The target was cytochrome c oxidase assembly factor 6 from Pneumocystis: MISIVNIPPTKSQRERCWEARDIFFQCLDKHSIVNPMTQIEKIHSLCSSEEENFRNNCAKSWIEYFKKKRVIDFQKGFYEKLK

The starting nanobody, numbered sequentially along its chain, was: DVQLVESGGGLVQAGGSLRVSCAASGRTFGIFWMGWFRQAPGKEREFVAAILWFNGNTYYADSVKGRFTISRDSAKNTVYLQMNSLKPEDTAVYYCAALDYRTGGPFEDAKSYKYWGQGTQVTVSS

Predicted starting complex, target first:
């Protein structure tokens, strides 16, 4: 009997989303983009494929959360380490 | 208004190790990348390594991967470059640089960096 396997979730949807997030944020890092919510033209020019991948693998609420968290983490790192 | 001061350069035999340091002072808010560049006589300044200040992620030029390690001590606002397995080709003046996120440039491009140190000479003898 030949099994026709529905493609199981071999990687959880959270793991796919996190991987896509990391790829997108690495592109932002490479181009020194801190706030992805305000530098939209730059991101579209420099990181559009990574952003599309992020959008395709994460729910919109998670995308908004991770973008906000990035800005908060940047600010927190500066206040805690440079004060 | 960031000041960068390198130290730790010197003469070392091929195969040896050396650590250079870069102390940052002044108005360091906004610094996103800290990087090391080097310049051999008659050559353009080339990228060596960079560290993303707020999370510590590191990147290296292919020519130094596996031999050099960039690190930071955020409490001291200091960046280090540990250089192992040194080759005569590593001989150069090593420059520390700081990239302010507001300039928005790629970390591998020297033109992205607003602040520069005076440089420290590293000489690797055969």
């Amino acid at each position: 009997m030949i099994s026709i396997v529905n493609i199981p979730p071999t990687k959880s949807q959270r793991e796919r989303c996190w991987e896509a997030r990391d790829i997108f944020f690495q592109c932002l890092d490479k181009h020194s983009i801190v706030n992805p919510m305000t530098q939209i033209e730059k991101i579209h020019s420099l990181c559009s494929s990574e952003e599309e991948n992020f959008r395709n693998n994460c729910a919109k609420s998670w995308i908004e959360y991770f973008k906000k968290k990035r800005v908060i983490d940047f600010q927190k790192g500066f206040y805690e380490k440079l004060k | 208004d960031v000041q960068l001061v390198e130290s730790g350069g010197g003469l070392v035999q091929a195969g040896g190790s050396l650590r250079v340091s870069c102390a940052a002072s002044g108005r360091t808010f906004g610094i996103f990348w800290m990087g090391w560049f080097r310049q051999a006589p008659g050559k353009e300044r080339e990228f060596v390594a960079a560290i993303l200040w707020f999370n510590g992620n590191t990147y290296y030029a292919d020519s130094v991967k596996g031999r050099f390690t960039i690190s930071r001590d955020s409490a001291k606002n200091t960046v280090y470059l540990q250089m192992n397995s040194l080759k005569p080709e590593d001989t150069a003046v090593y420059y520390c640089a700081a990239l302010d996120y507001r300039t928005g440039g790629p970390f591998e491009d020297a033109k992205s960096y607003k602040y520069w140190g005076q440089g420290t000479q590293v000489t690797v003898s055969s």

Every structure and binding effect here was computed, and none was tested by experiment.

The first design changed binder leucine 52 to phenylalanine in CDR2 and threonine 103 to valine in CDR3. Neither had known contacts, since the starting nanobody could not be placed reliably on the target. Predicted binding worsened. The placement stayed uncertain, offering no explanation.

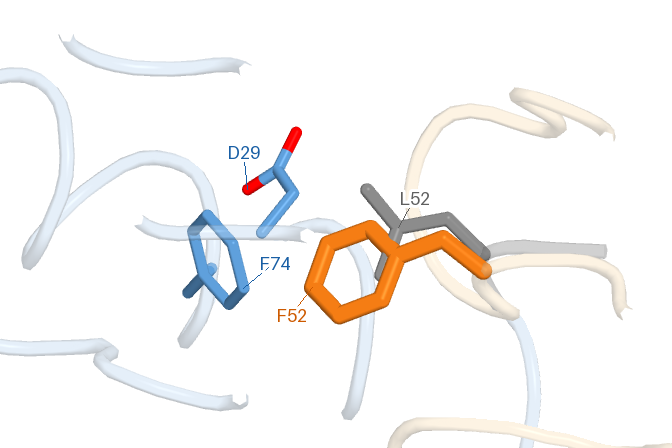
Leucine 52 to phenylalanine is shown with target Asp29 and Phe74, with the old side chain gray, the new one orange and target residues blue. Only one of the repeated predictions is pictured each time, with dashes for its possible hydrogen bonds; the text follows the consensus of the predictions, so the two can differ.

Again from the unplaced start came asparagine 55 to arginine in CDR2 and tyrosine 101 to phenylalanine in CDR3. The pair was worth a look, because it improved modelled binding and became the running best. Arg55 now lay against target Phe74, and Phe101 against target Val34 and Phe78. Losing a hydroxyl may have suited that nonpolar patch, though neither mutation could be credited alone.

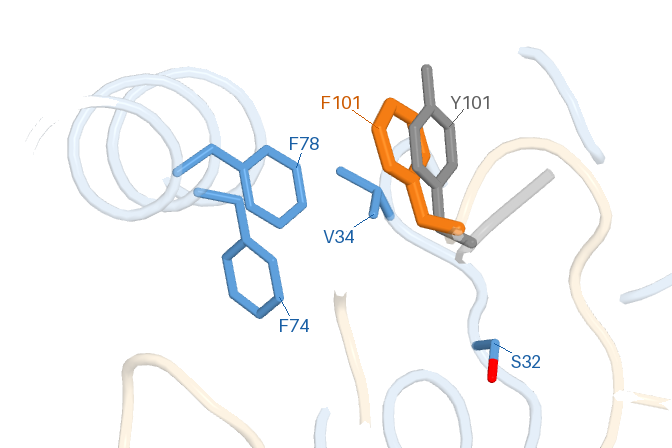
Tyrosine 101 to phenylalanine is shown with target Val34, Phe74 and Phe78.

In CDR3, Phe107 rested against target Lys30, their backbones hydrogen-bonded. Changing phenylalanine 107 to tyrosine seemed to leave predicted affinity far lower. No dependable complex emerged, suggesting that the added hydroxyl was hard to accommodate.

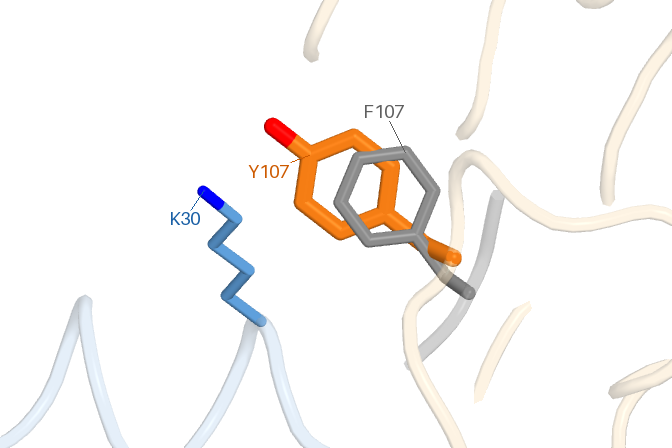
Phenylalanine 107 to tyrosine is shown with target Lys30.

The next design took CDR1 phenylalanine 29 to methionine and phenylalanine 32 to histidine. The former had touched target Phe78, the latter target Asp29, Ser32, Val34 and Phe74. The computed result was a large loss relative to the running best, with no clear binding position. Polar histidine may have suited Val34 and Phe74 poorly, but the mutations could not be separated.

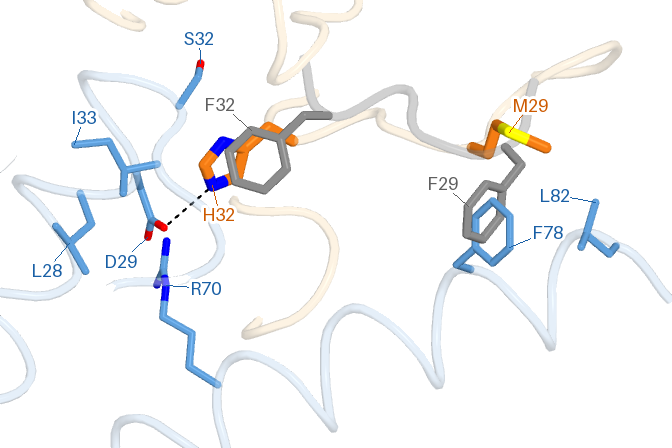
Phenylalanine 29 to methionine and phenylalanine 32 to histidine are shown with target Asp29, Ser32 and Phe78.

Then came tryptophan 33 to tyrosine in CDR1, with phenylalanine 101 back to tyrosine. Trp33 had leaned on target Asp29 and hydrogen-bonded to its backbone, while Phe101 met target Val34 and Phe78. Predicted binding worsened sharply, and the complex became uncertain. Either removing the indole or restoring the hydroxyl could have been responsible.

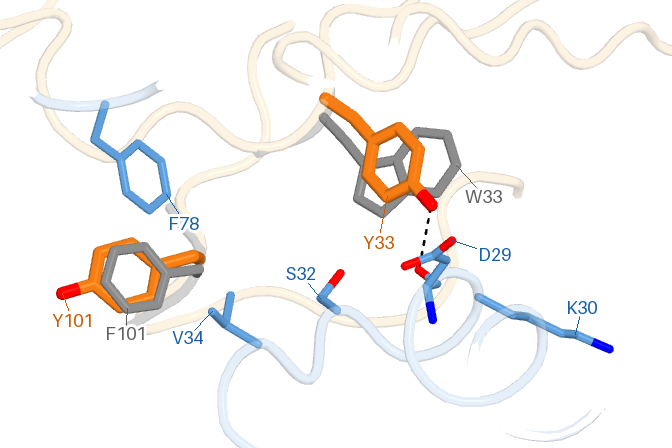
Tryptophan 33 to tyrosine and phenylalanine 101 to tyrosine are shown with target Asp29, Val34 and Phe78.

Binder phenylalanine 29 to leucine replaced a ring that touched target Phe78. This mutation merited attention because it impaired modelled binding. The variant could not be positioned reliably, so the cause stayed open.

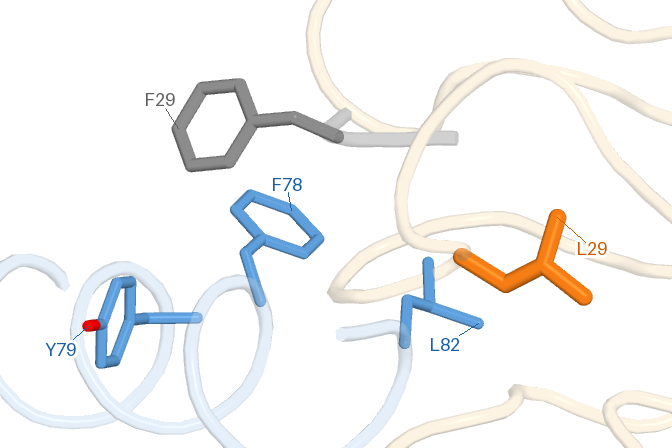
Phenylalanine 29 to leucine is overlaid on the earlier design's pose, with target Phe78, Tyr79 and Leu82.

Binder Leu52 sat against target Asp29. Changing leucine 52 to asparagine appeared to leave predicted affinity higher, and it was kept. Asn52 only grazed Asp29, but binder Phe54 shifted from target Gly77, Phe78 and Lys81 to Arg70 and Asp73, and binder Phe101 gained target Phe74. Removing a greasy group beside a carboxylate may have let the loops settle differently.

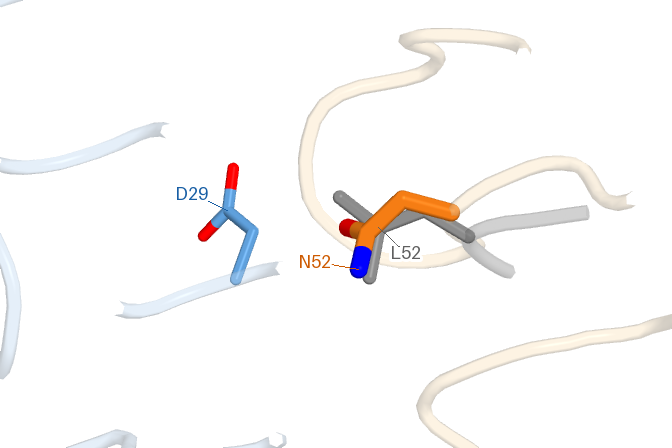
Leucine 52 to asparagine is shown with target Asp29.

Next, CDR2 phenylalanine 54 to isoleucine removed the ring lying on target Arg70, Asp73 and Phe74. When binding was computed, the result was a loss against the running best. Ile54 touched target Phe74, Gly77 and Phe78, while Phe74 gained binder Arg55 and lost binder Phe101. A branched side chain probably could not hold the ring's arrangement.

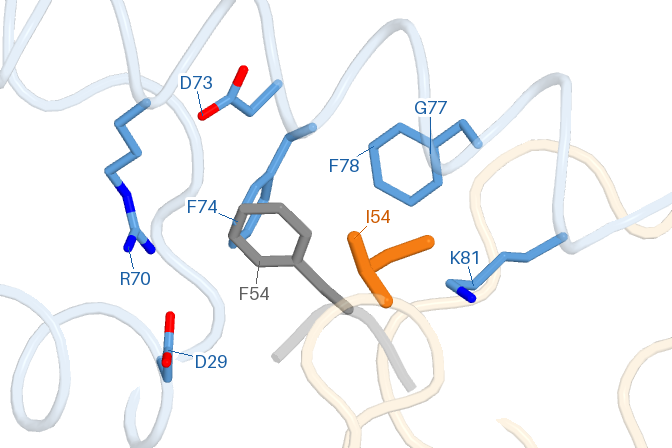
Phenylalanine 54 to isoleucine is shown with target Arg70, Asp73, Phe74, Gly77 and Phe78.

Another design combined binder phenylalanine 29 to tyrosine with CDR3 glycine 105 to isoleucine. Phe29 had contacted target Phe78 and Leu82, and the Gly105 backbone had hydrogen-bonded to target Ser32. Expected binding fell steeply, leaving no trustworthy complex. Added bulk at either site might have been the cause.

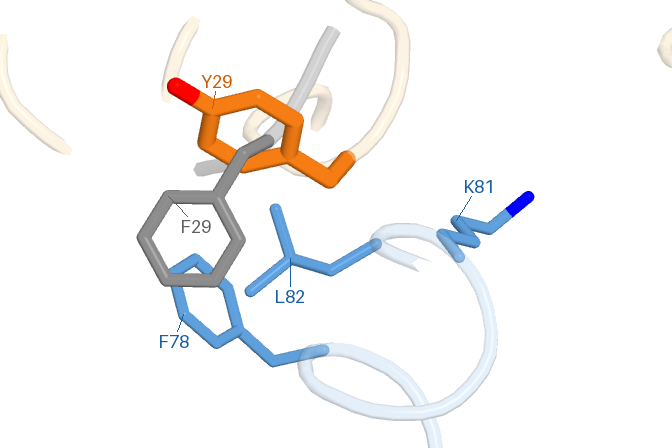
Phenylalanine 29 to tyrosine is shown with target Phe78, Lys81 and Leu82.

Binder tryptophan 33 to arginine replaced the indole that rested on target Asp29 and bonded to its backbone. It was worth examining, because it severely impaired predicted binding. The nanobody lost its defined placement, suggesting that a complementary charge could not replace the ring's shape and hydrogen bond.

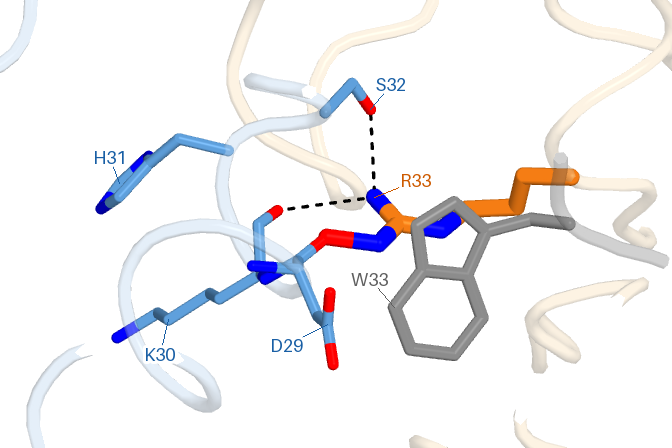
Tryptophan 33 to arginine is shown with target Asp29, Lys30 and Ser32.

In CDR2, Tyr59 lay against target Lys30. Tyrosine 59 to phenylalanine seemed to leave modelled affinity about where it was, and was not kept. Phe59 still met Lys30 and added target Gln26, so the hydroxyl looked dispensable.

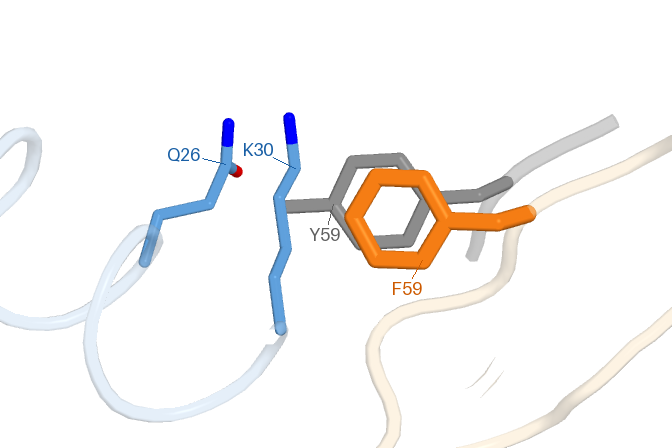
Tyrosine 59 to phenylalanine is shown with target Gln26 and Lys30.

Binder phenylalanine 29 to alanine removed the ring touching target Phe78 and Leu82. The computed result was a large gain in binding over the running best, and it was carried forward. Ala29 kept both contacts and added target Lys81. Perhaps a methyl group let the loop approach this helix more closely. Leucine had fared worse than phenylalanine, however, so the benefit did not simply track size.

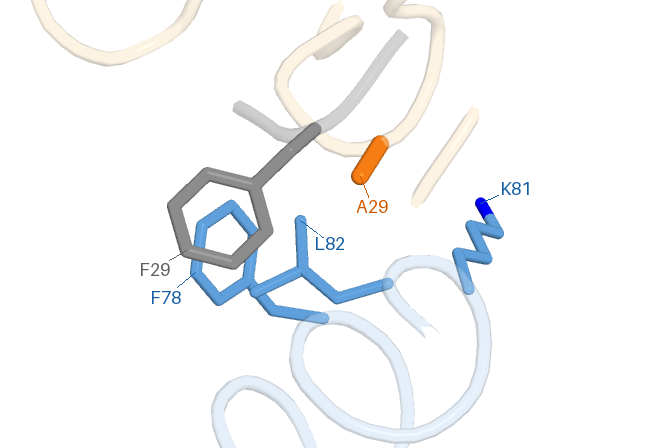
Phenylalanine 29 to alanine is shown with target Phe78, Lys81 and Leu82.

Then came tryptophan 53 to tyrosine, at a CDR2 position that only brushed target Lys81. Predicted binding improved, giving a new running best. Tyr53 made equally little contact, and binder framework Arg72 came near Lys81, pairing like charges. These contacts did not explain the gain.

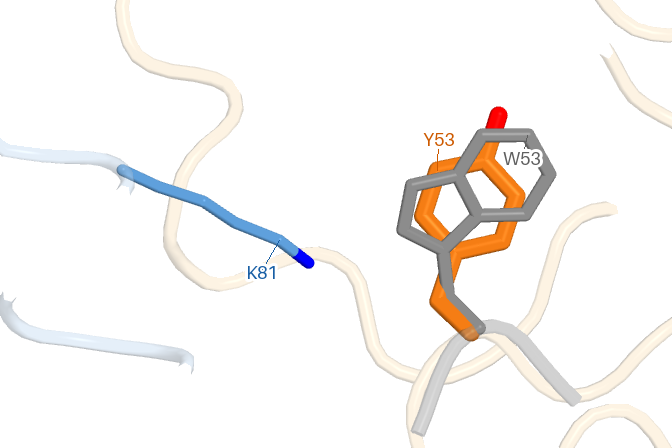
Tryptophan 53 to tyrosine is shown with target Lys81.

By now binder Arg55 touched target Phe25 and formed a salt bridge with target Asp29, close to the target's positive Arg70. Arginine 55 to lysine deserved a look, because it weakened modelled binding. Lys55 lost both favorable contacts yet stayed near Arg70, although binder Tyr59 gained a hydrogen bond to target Gln26. Arginine's broad, flat tip probably offered more than charge alone.

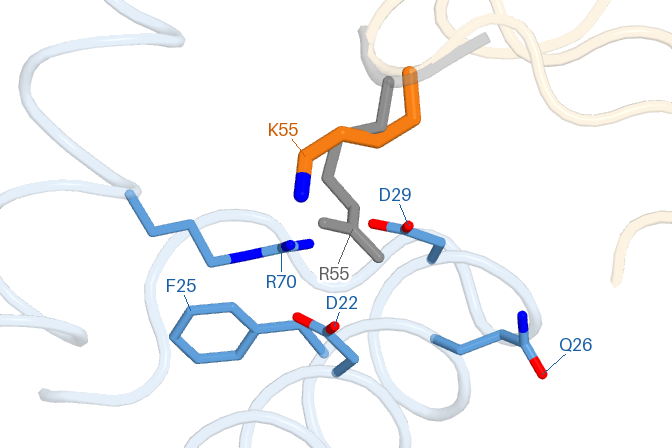
Arginine 55 to lysine is shown with target Phe25, Asp29 and Arg70.

The following design changed binder phenylalanine 32 to leucine and CDR2 asparagine 57 to tyrosine. Phe32 had spanned target Asp29, Ser32, Val34 and Phe74, and Asn57 had hydrogen-bonded to Asp29. The pair appeared to leave predicted affinity much lower. Leu32 retained only target Ser32, and Tyr57 traded the hydrogen bond for contact with target Gln26. Either loss could have mattered.

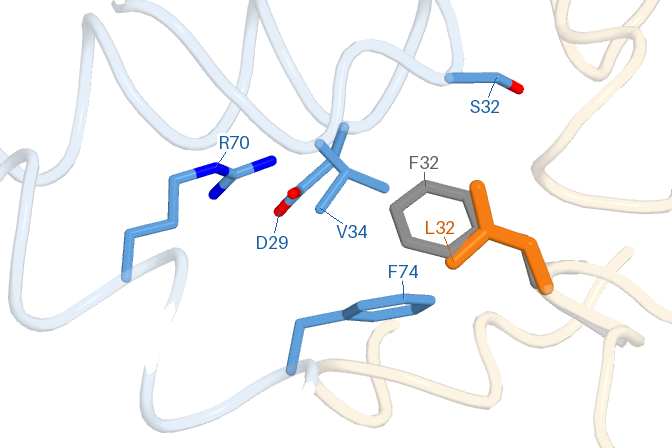
Phenylalanine 32 to leucine is shown with target Asp29, Ser32, Val34 and Phe74.

In CDR3, glycine 105 to methionine came with proline 106 to glutamine. The Gly105 backbone had hydrogen-bonded to target Ser32 and the His31 backbone, while Pro106 skimmed target Lys30 and His31. Computed binding showed a loss relative to the running best. Gln106 remained peripheral, Met105 kept only the Ser32 bond, and binder Trp33 lost a hydrogen bond it had formed to Ser32. The loop may have changed shape, but the cause was not isolated.

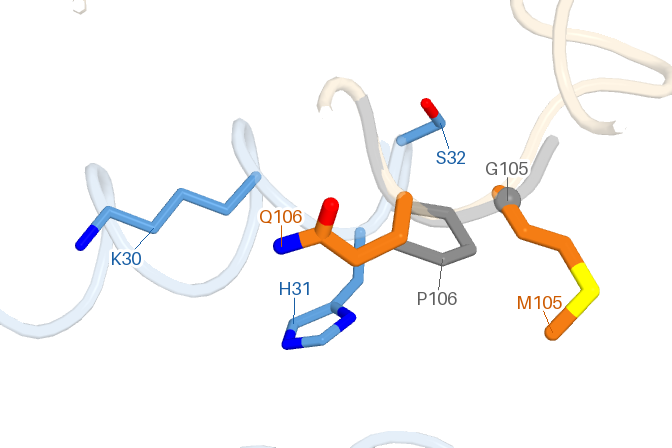
Glycine 105 to methionine and proline 106 to glutamine are shown with target Lys30, His31 and Ser32.

Binder glycine 105 to alanine added a methyl group to the same residue bonded to target His31 and Ser32. Predicted binding roughly held, and the running best stood. Ala105 kept the Ser32 bond but lost the one to His31, and binder Trp33 again lost its bond to Ser32. Those bonds may have been dispensable, or offset by a new one from the binder's Gly104 backbone to target Lys42.

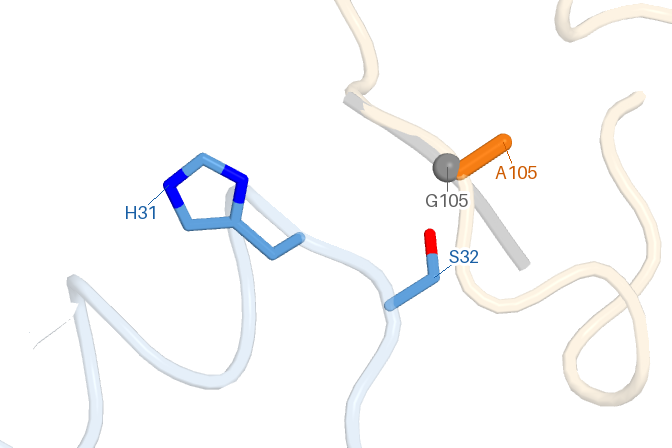
Glycine 105 to alanine is shown with target His31 and Ser32.

The best design overall carried phenylalanine 29 to alanine, leucine 52 to asparagine, tryptophan 53 to tyrosine, asparagine 55 to arginine and tyrosine 101 to phenylalanine. It had a confidently modelled interface and was predicted to bind far better than the start.

Its sequence was: DVQLVESGGGLVQAGGSLRVSCAASGRTAGIFWMGWFRQAPGKEREFVAAINYFRGNTYYADSVKGRFTISRDSAKNTVYLQMNSLKPEDTAVYYCAALDFRTGGPFEDAKSYKYWGQGTQVTVSS

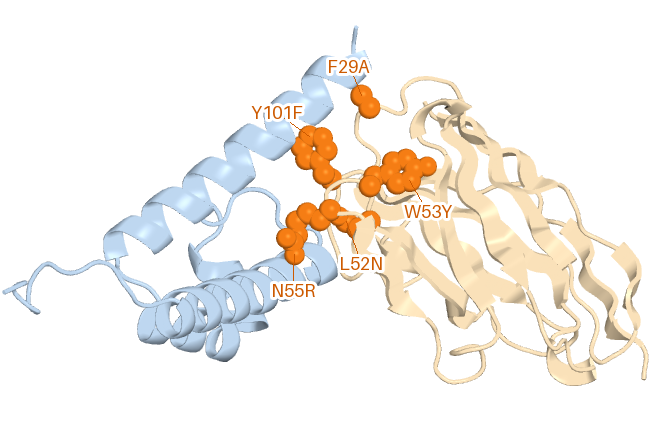
The whole final complex is shown with the target pale blue, the binder pale orange and side chains that differ from the start as orange spheres.

The predictions favored a binder that covered two neighboring surfaces. Along the target helix from Arg70 to Leu82, they favored phenylalanines at binder positions 32, 54 and 101, all meeting target Phe74, with a small alanine at binder position 29. Around target Asp29, they favored hydrogen-bond donors in binder Trp33 and Asn57, a salt bridge from Arg55, and asparagine over leucine at 52. Target Lys30 was met by binder Phe107 and by either tyrosine or phenylalanine at 59. Tyrosine was preferred at 53 for unclear reasons, and glycine or alanine served at 105.

The binder mutations to avoid, by these predictions, were above all arginine at 33 and tyrosine at 107, followed by leucine at 29, isoleucine at 54 and lysine at 55. Replacing Phe32 or putting a bulky residue at 105 also looked unfavorable, though each was tried only alongside another mutation.